# Mutations in a nanobody against a cupin type-2 domain-containing protein

Target, a cupin type-2 domain-containing protein: MPDNLFTALPALDPQAAEQFDDLLRRPGLRIERIVSSGQASPPDFWYDQDEGEWVVVLSGSAGLRLEHEAEPRVLRPGDHLDIPPNCRHRVEWTEAGVTTVWLAVFYDA

Starting nanobody, numbered sequentially along the chain: QWQLVESGGGLVQAGGSLRLSCTASGFTFRKYDMGWYRQTAGNEREWVAWIQSSGSPYYADSVKGRFTISRDNAKNTVYLQMNSLKPEDTAVYYCAATRPRGGFFGYFDYWGQGTPVTVSS

Computed backbone of the complex, before any changes:
Amino acid sequence: MPDNLFTALPALDPQAAEQFDDLLRRPGLRIERIVSSGQASPPDFWYDQDEGEWVVVLSGSAGLRLEHEAEPRVLRPGDHLDIPPNCRHRVEWTEAGVTTVWLAVFYDA
Amino acid sequence: QWQLVESGGGLVQAGGSLRLSCTASGFTFRKYDMGWYRQTAGNEREWVAWIQSSGSPYYADSVKGRFTISRDNAKNTVYLQMNSLKPEDTAVYYCAATRPRGGFFGYFDYWGQGTPVTVSS
Repeated sequence: MPDNLFTALPALDPQAAEQFDDLLRRPGLRIERIVSSGQASPPDFWYDQDEGEWVVVLSGSAGLRLEHEAEPRVLRPGDHLDIPPNCRHRVEWTEAGVTTVWLAVFYDA
Repeated sequence: QWQLVESGGGLVQAGGSLRLSCTASGFTFRKYDMGWYRQTAGNEREWVAWIQSSGSPYYADSVKGRFTISRDNAKNTVYLQMNSLKPEDTAVYYCAATRPRGGFFGYFDYWGQGTPVTVSS
């Protein structure tokens, strides 16, 4: 895994899968880099997971929707969010034509 | 080490049904999301269905109402029941597995070798 989160970025391709890189694993904890380029969750796709997820946008931007909230949260570089276990959520958009780099920490509750 | 083995593909008349199975080993199946993709010659793989580790299923619009994804954690197996098949459903069907990644779609850690399905008119 590179020492810098902004290296080895894939070409912009919203039709491709997002890139995921394992950065750290420990019992009850995993940290991943995620790279988006315009991808979004499919219509009506709500993700429900047993792990908590703390996420930060390091570059680019995204809209992340929590089911209990009326509007997506817009995340710009430096914005972060804690998604507790079993909080249903979806990625409504990632900025088109731009590489968005996320750092995600998945943790046991 | 890990393995995903698809089965149940074959030739079927339009309007017919097939049930695909995918048996997993070498990882903790119940903790993984599972999916089915399909691919026709010269095209990229197309998402068909996804079942979260929680059991929540999701479908592409093109198969919604006709296909049903399910899982049996005791048998380490995911299924795709395909009803009302159309010639457009002709493809190689791939099983895939990924750890849950919080609403990010389309990335899978593991892929099977595929099982061909042909729907004749």

All structures and binding effects described here were computationally predicted, not measured in a laboratory.

## R101→Y and G103→Y

In the binder's CDR3, R101 lay against target F20 and formed a salt bridge with E32, close to the like-charged R30. The backbone of binder G103 hydrogen-bonded to target S41. With both changed to tyrosine, the mutant ranked far below the starting design in predicted binding.

No reliable binding geometry emerged, possibly because the rings crowded the loop. The starting design remained the current lead.

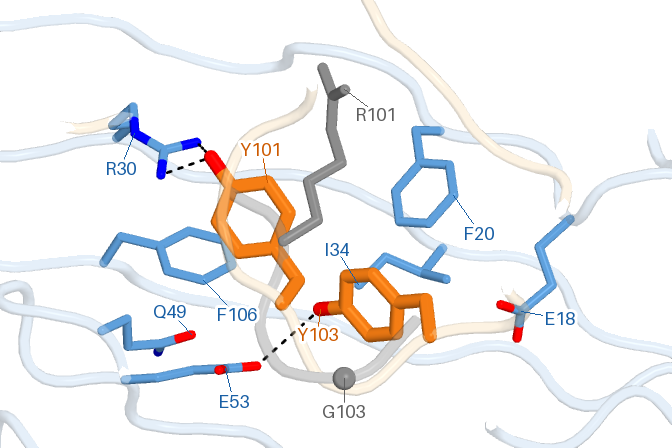
R101→Y and G103→Y, with old side chains in gray, new ones in orange, and target residues including F20, R30 and I34 in blue. Throughout, dashed lines are the polar contacts of just the one model drawn; the text goes by what most predictions agree on, which may be fewer bonds.

## Q52→L and F105→K

Q52 in CDR2 hydrogen-bonded to the target backbone at W46 and D48 and touched Y47, while F105 in CDR3 rested on target P42 and F45. When Q52→L and F105→K were introduced, predicted binding declined.

The mutant could not be placed with confidence. Leucine's side chain cannot form hydrogen bonds, and lysine brings charge to a nonpolar patch, so either could have been responsible.

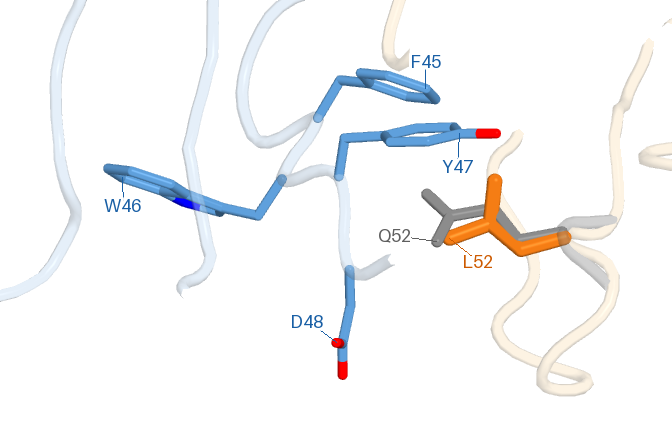
Q52→L overlaid on the earlier design's pose, beside target W46, Y47 and D48.

## R99→Q and R101→H

R99 in CDR3 formed salt bridges with target D22 and E32 but sat near the positive R25 and R30. Binder R101 also paired with target E32 near R30. Relative to the current lead, modelled binding improved, and both mutations were carried forward.

Q99 hydrogen-bonded to target R25 and leaned on R30. H101 kept the packing against target F20 and E32 and hydrogen-bonded to the latter. Less repulsion near target R30 may have outweighed the lost salt bridges, though neither mutation was tested alone.

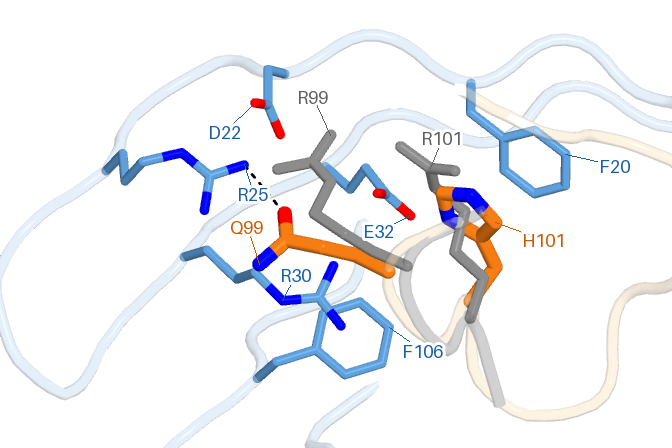
R99→Q and R101→H among target F20, D22, R25, R30 and E32.

## S54→R, F104→S and Y107→L

S54 in CDR2 hydrogen-bonded to the backbone of target D48. In CDR3, F104 lay against target E18, F20, I34, V91 and W102, and Y107 touched target F20. With these mutations installed, the nanobody was predicted to be a better binder and became the current lead.

The pose shifted. S104 hydrogen-bonded to target E18 through its side chain and to E18 and S41 through its backbone, settling against Q39, A40 and V91. R54 formed a salt bridge with target D50 and touched N86, while L107 met target A17 and F20. Binder G102 gained a backbone hydrogen bond to target E32, and binder D33 lost its bond to target Y47. The small serine may have let the loop reseat, but the gain belonged to the combination.

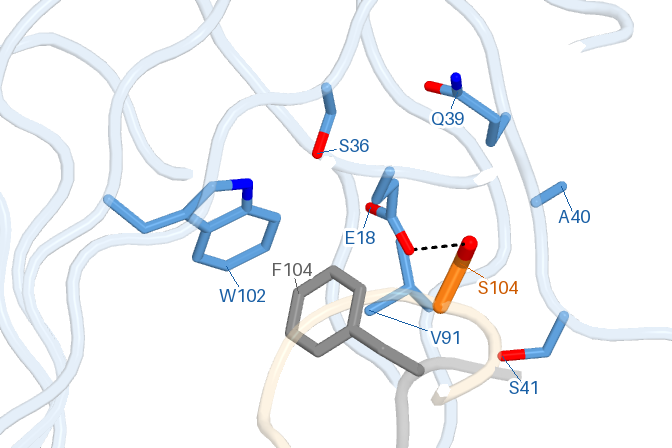
F104→S with target E18, Q39, A40, S41 and V91.

## R54→Q and Y58→K

Binder R54 paired with target D50. Y58, also in CDR2, lay along target D44, F45 and W46 and hydrogen-bonded to the W46 backbone. The computed verdict on this mutant was strongly detrimental.

Its placement was uncertain, and it was dropped. Losing the tyrosine's broad aromatic surface, the salt bridge, or both probably loosened CDR2.

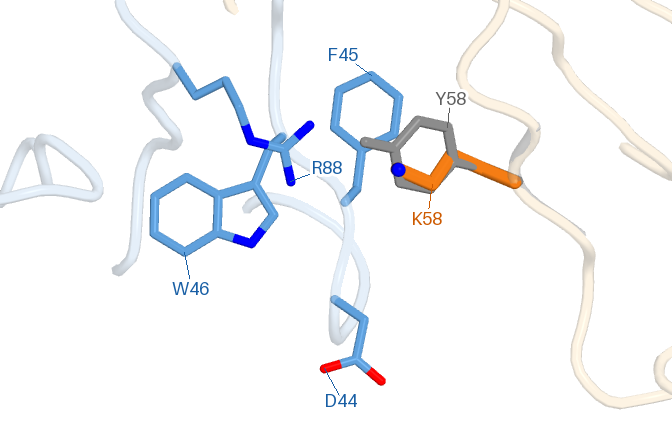
Y58→K overlaid on the earlier design's pose, near target D44, F45, W46 and R88.

## G102→W, G103→A and S104→D

In CDR3, the G102 backbone hydrogen-bonded to target E32 and Y47, G103 only grazed target E18, I34, Y47 and V91, and S104 bonded to target E18 and S41. For predicted binding, these mutations were highly detrimental.

No dependable complex was obtained. Replacing glycines may have added bulk and stiffness to a tight turn, and aspartate would have put a negative charge beside target E18.

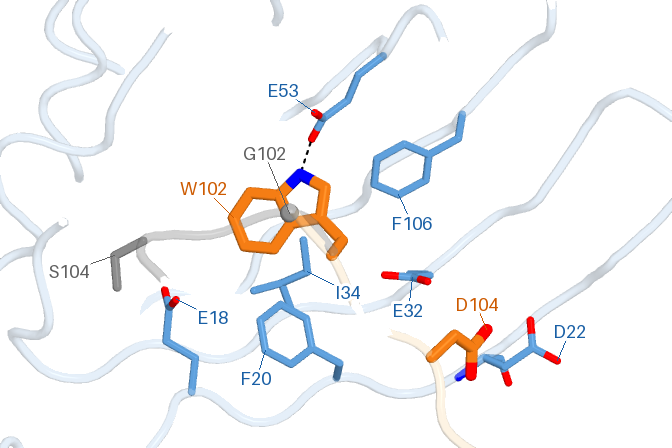
G102→W and S104→D with target E18, F20, E32 and I34.

## P100→S and G103→A

P100 in CDR3 touched target Q49 and made a backbone hydrogen bond to R30, whereas binder G103 had only glancing contacts. With P100→S and G103→A, the mutant ranked far below the current lead in predicted binding.

Its position on the target was unresolved. Proline restricts the backbone and glycine permits unusual angles, so both may have mattered through loop shape more than direct contact.

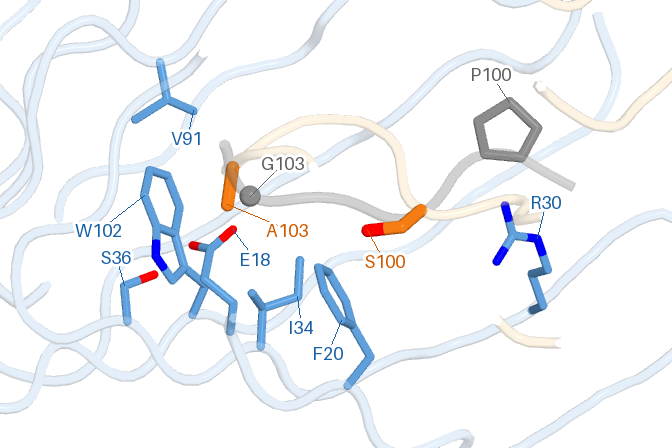
P100→S and G103→A with target E18, R30, I34 and V91.

## Q99→K and L107→F

Binder Q99 hydrogen-bonded to target R25 and rested on R30, and binder L107 touched target A17 and F20. When Q99→K and L107→F were introduced, predicted binding improved, making this mutant the current lead.

F107 lay against target F20, while K99 merely brushed target R30 and E51. Target Y47 gained packing from binder P100 and a backbone hydrogen bond from binder G103. In CDR2, Q52 lost its bond to target D48, and R54 its salt bridge to target D50. Aromatic packing and a closer CDR3 fit plausibly outweighed those losses. The contacts did not explain any role for lysine, but a positive charge at binder position 99 was evidently tolerated.

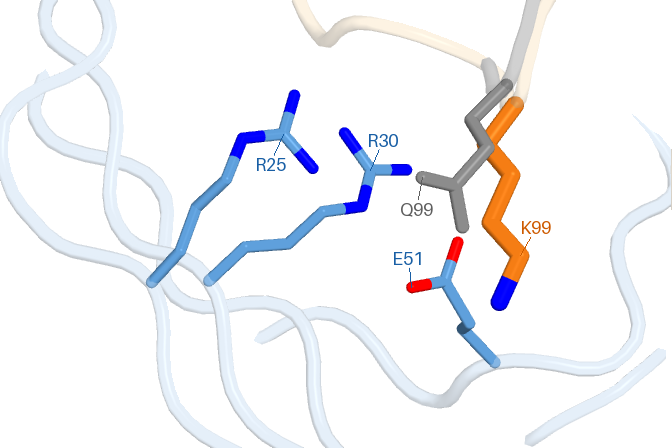
Q99→K near target R25, R30 and E51.

## R54→S and S104→Y

Binder R54 now touched only target N86, while S104 retained its hydrogen bonds to target E18 and S41. Relative to the current lead, modelled binding deteriorated sharply.

S54 hydrogen-bonded to target D48, but Y104 only leaned on target E18. Backbone bonds disappeared from binder G102 to target E32 and Y47, and from binder F105 to target E18. This suggested that the large ring had displaced CDR3, although the CDR2 change may have contributed.

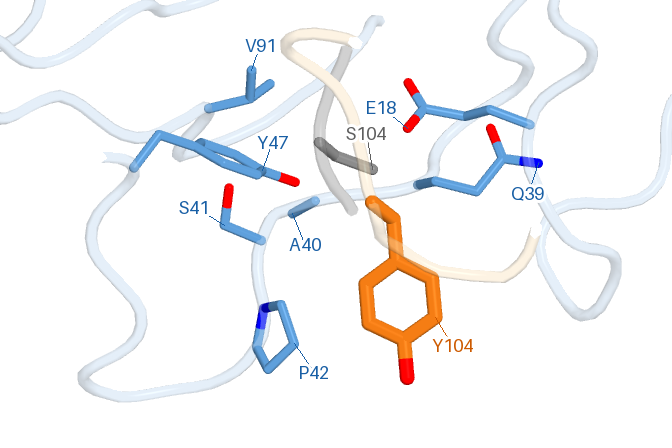
S104→Y with target E18, Q39, S41 and Y47.

## P100→S and G102→R

Binder P100 sat against target Y47 and Q49, and the backbone of G102 bonded to target E32 and Y47. With serine and arginine installed, the nanobody was predicted to be a much poorer binder.

No convincing pose was found. Despite nearby acidic target residues, there may have been no room for arginine, and removing proline may have slackened the loop.

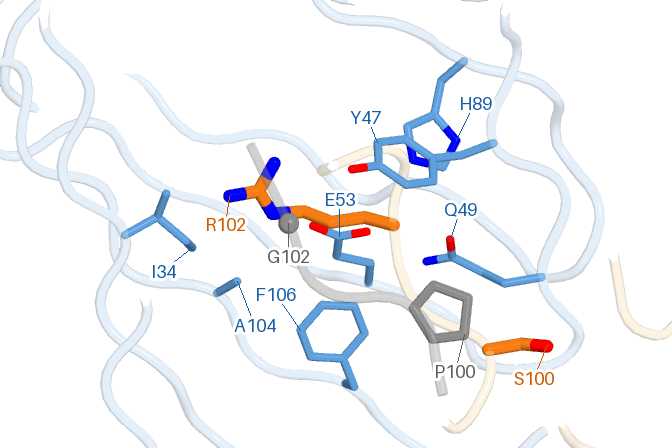
P100→S and G102→R overlaid on the earlier design's pose, near target Y47, Q49, E53 and H89.

## H101→M and S104→T

Binder H101 touched target F20 and hydrogen-bonded to E32. S104 bonded to target E18 while nestling against Q39, A40 and V91. The prediction for this mutant was strongly unfavorable.

New contacts could not be assigned reliably. Methionine cannot reproduce histidine's hydrogen bond, and threonine, although it keeps a hydroxyl, adds a methyl branch that may not have fitted.

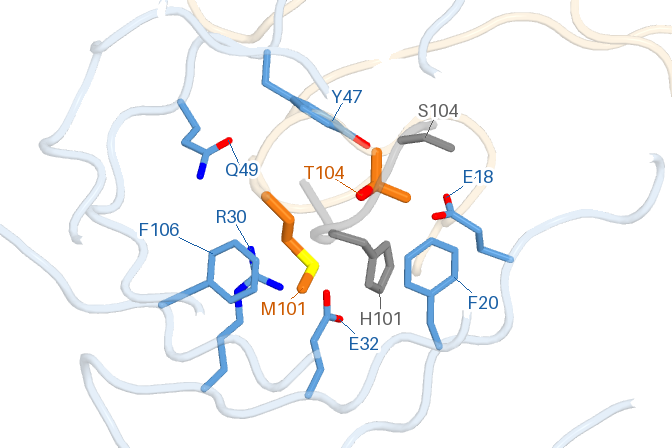
H101→M and S104→T overlaid on the earlier design's pose, near target E18, F20 and E32.

## K99→T and F105→P

Binder K99 made little contact, whereas F105 covered target P42 and F45 and formed backbone hydrogen bonds to E18 and Y47. For modelled binding, the pair was severely detrimental.

The complex was poorly defined. Proline seemed the likelier cause, since it removes both the aromatic ring and the backbone amide hydrogen, but it was not tested separately.

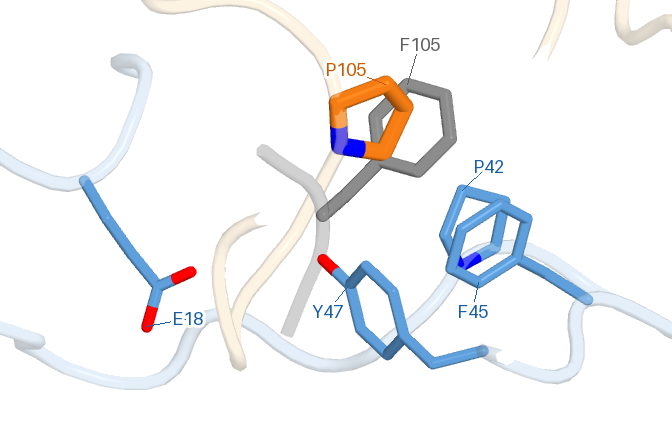
F105→P with target E18, P42, F45 and Y47.

## S104→L and F105→Y

The hydroxyl of binder S104 bonded to target E18, and the neighboring F105 rested on target P42 and F45. With S104→L and F105→Y, the mutant fell far below the current lead in predicted binding.

No trustworthy arrangement emerged. Leucine is larger than serine and lacks its hydroxyl, which could account for the decline. Whether tyrosine alone would be tolerated remained open.

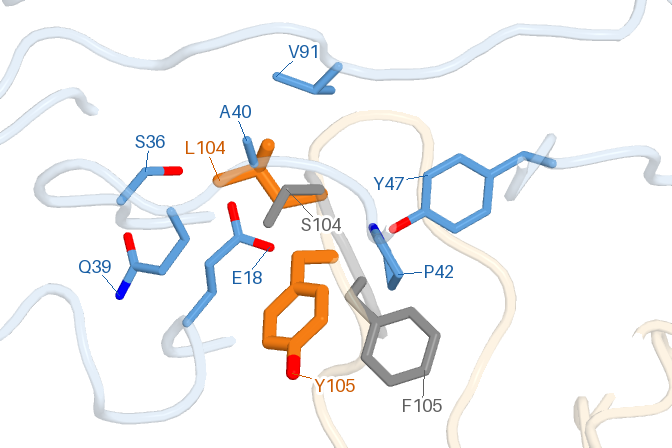
S104→L and F105→Y with target E18, A40, P42 and Y47.

## W50→Y, Y58→E and F107→H

In CDR2, W50 touched target F45 and Y47, while Y58 lay on target D44 and F45 and hydrogen-bonded to R88 and the W46 backbone. Binder F107 met target F20. When these mutations were introduced, predicted binding declined steeply.

Y50 and E58 contacted only target F45, H107 stayed on target F20, and binder P100 lost its packing on target Y47. Reduced aromatic coverage and the missing tyrosine hydrogen bonds were likely causes, perhaps compounded by placing glutamate near target D44.

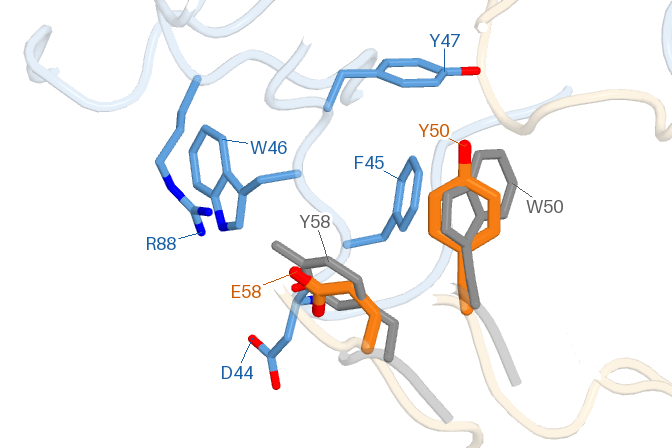
W50→Y and Y58→E with target D44, F45, W46, Y47 and R88.

## R54→S and G103→A

Binder R54 rested on target N86, and the G103 backbone hydrogen-bonded to target Y47. Relative to the current lead, computed binding deteriorated greatly.

A103 touched target I34 but lost the Y47 bond. Binder W50 and P100 also came away from target Y47, and G102 lost its bond to target E32. New hydrogen bonds from binder Q52, S54 and S56 to target D48 did not compensate. Even a methyl group may have unseated CDR3, though its effect was not separated from that of R54→S.

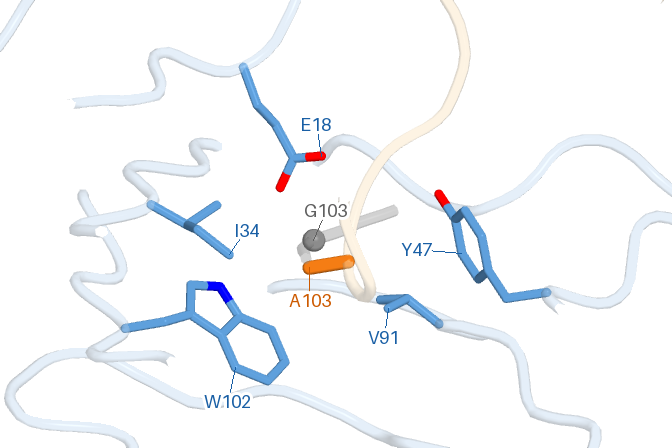
G103→A with target E18, I34, Y47, V91 and W102.

## G103→D and F107→L

Binder G103 bonded through its backbone to target Y47, and F107 lay against target F20. With aspartate and leucine installed, the nanobody was expected to be a far weaker binder.

It could not be positioned reliably. Leucine at 107 had been accommodated in an earlier lead, so suspicion fell mainly on aspartate, which would bring bulk and charge near nonpolar target I34.

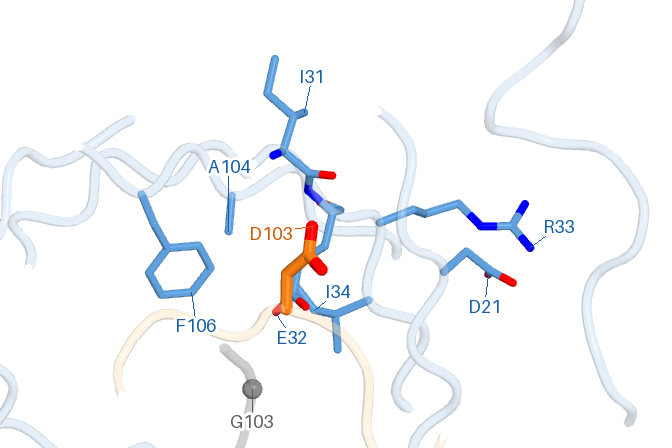
G103→D overlaid on the earlier design's pose, near target E32, I34 and F106.

## The best design and what the predictions favored

The best design came from the Q99→K and L107→F mutant. Relative to the start, it carried S54→R, R99→K, R101→H, F104→S and Y107→F. Its predicted binding was far better, with moderate confidence in the modelled interface.

Final sequence: QWQLVESGGGLVQAGGSLRLSCTASGFTFRKYDMGWYRQTAGNEREWVAWIQSRGSPYYADSVKGRFTISRDNAKNTVYLQMNSLKPEDTAVYYCAATKPHGGSFGFFDYWGQGTPVTVSS

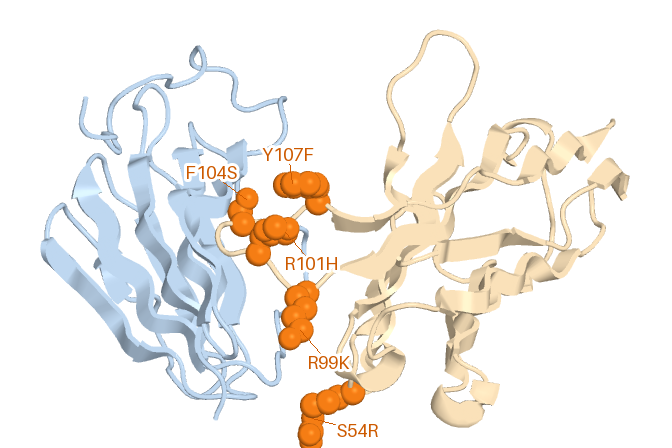
The final complex, with the target in pale blue, the binder in pale orange, and side chains that differ from the start as orange spheres.

The predictions favored a compact CDR3 whose backbone hydrogen-bonded to target E18, R30, E32, S41 and Y47. On the binder, that meant proline at 100, glycines at 102 and 103, and a small, polar serine at 104. H101 supplied a hydrogen bond to target E32, while aromatic F105 covered target P42 and F45, and F107 covered target F20. In CDR2, the large aromatics W50 and Y58 and the polar Q52 held the target stretch from D44 to D48. Binder position 99 accepted different long polar side chains, and R54 was worth retaining, although its own contribution was unclear.

Because mutations always came in combinations, these preferences remained inferences. The predictions argued against adding side chains at binder 102 or 103, enlarging S104, replacing P100, putting charge at 58 or 105, and trading the CDR3 backbone bonds for extra contacts with target D48.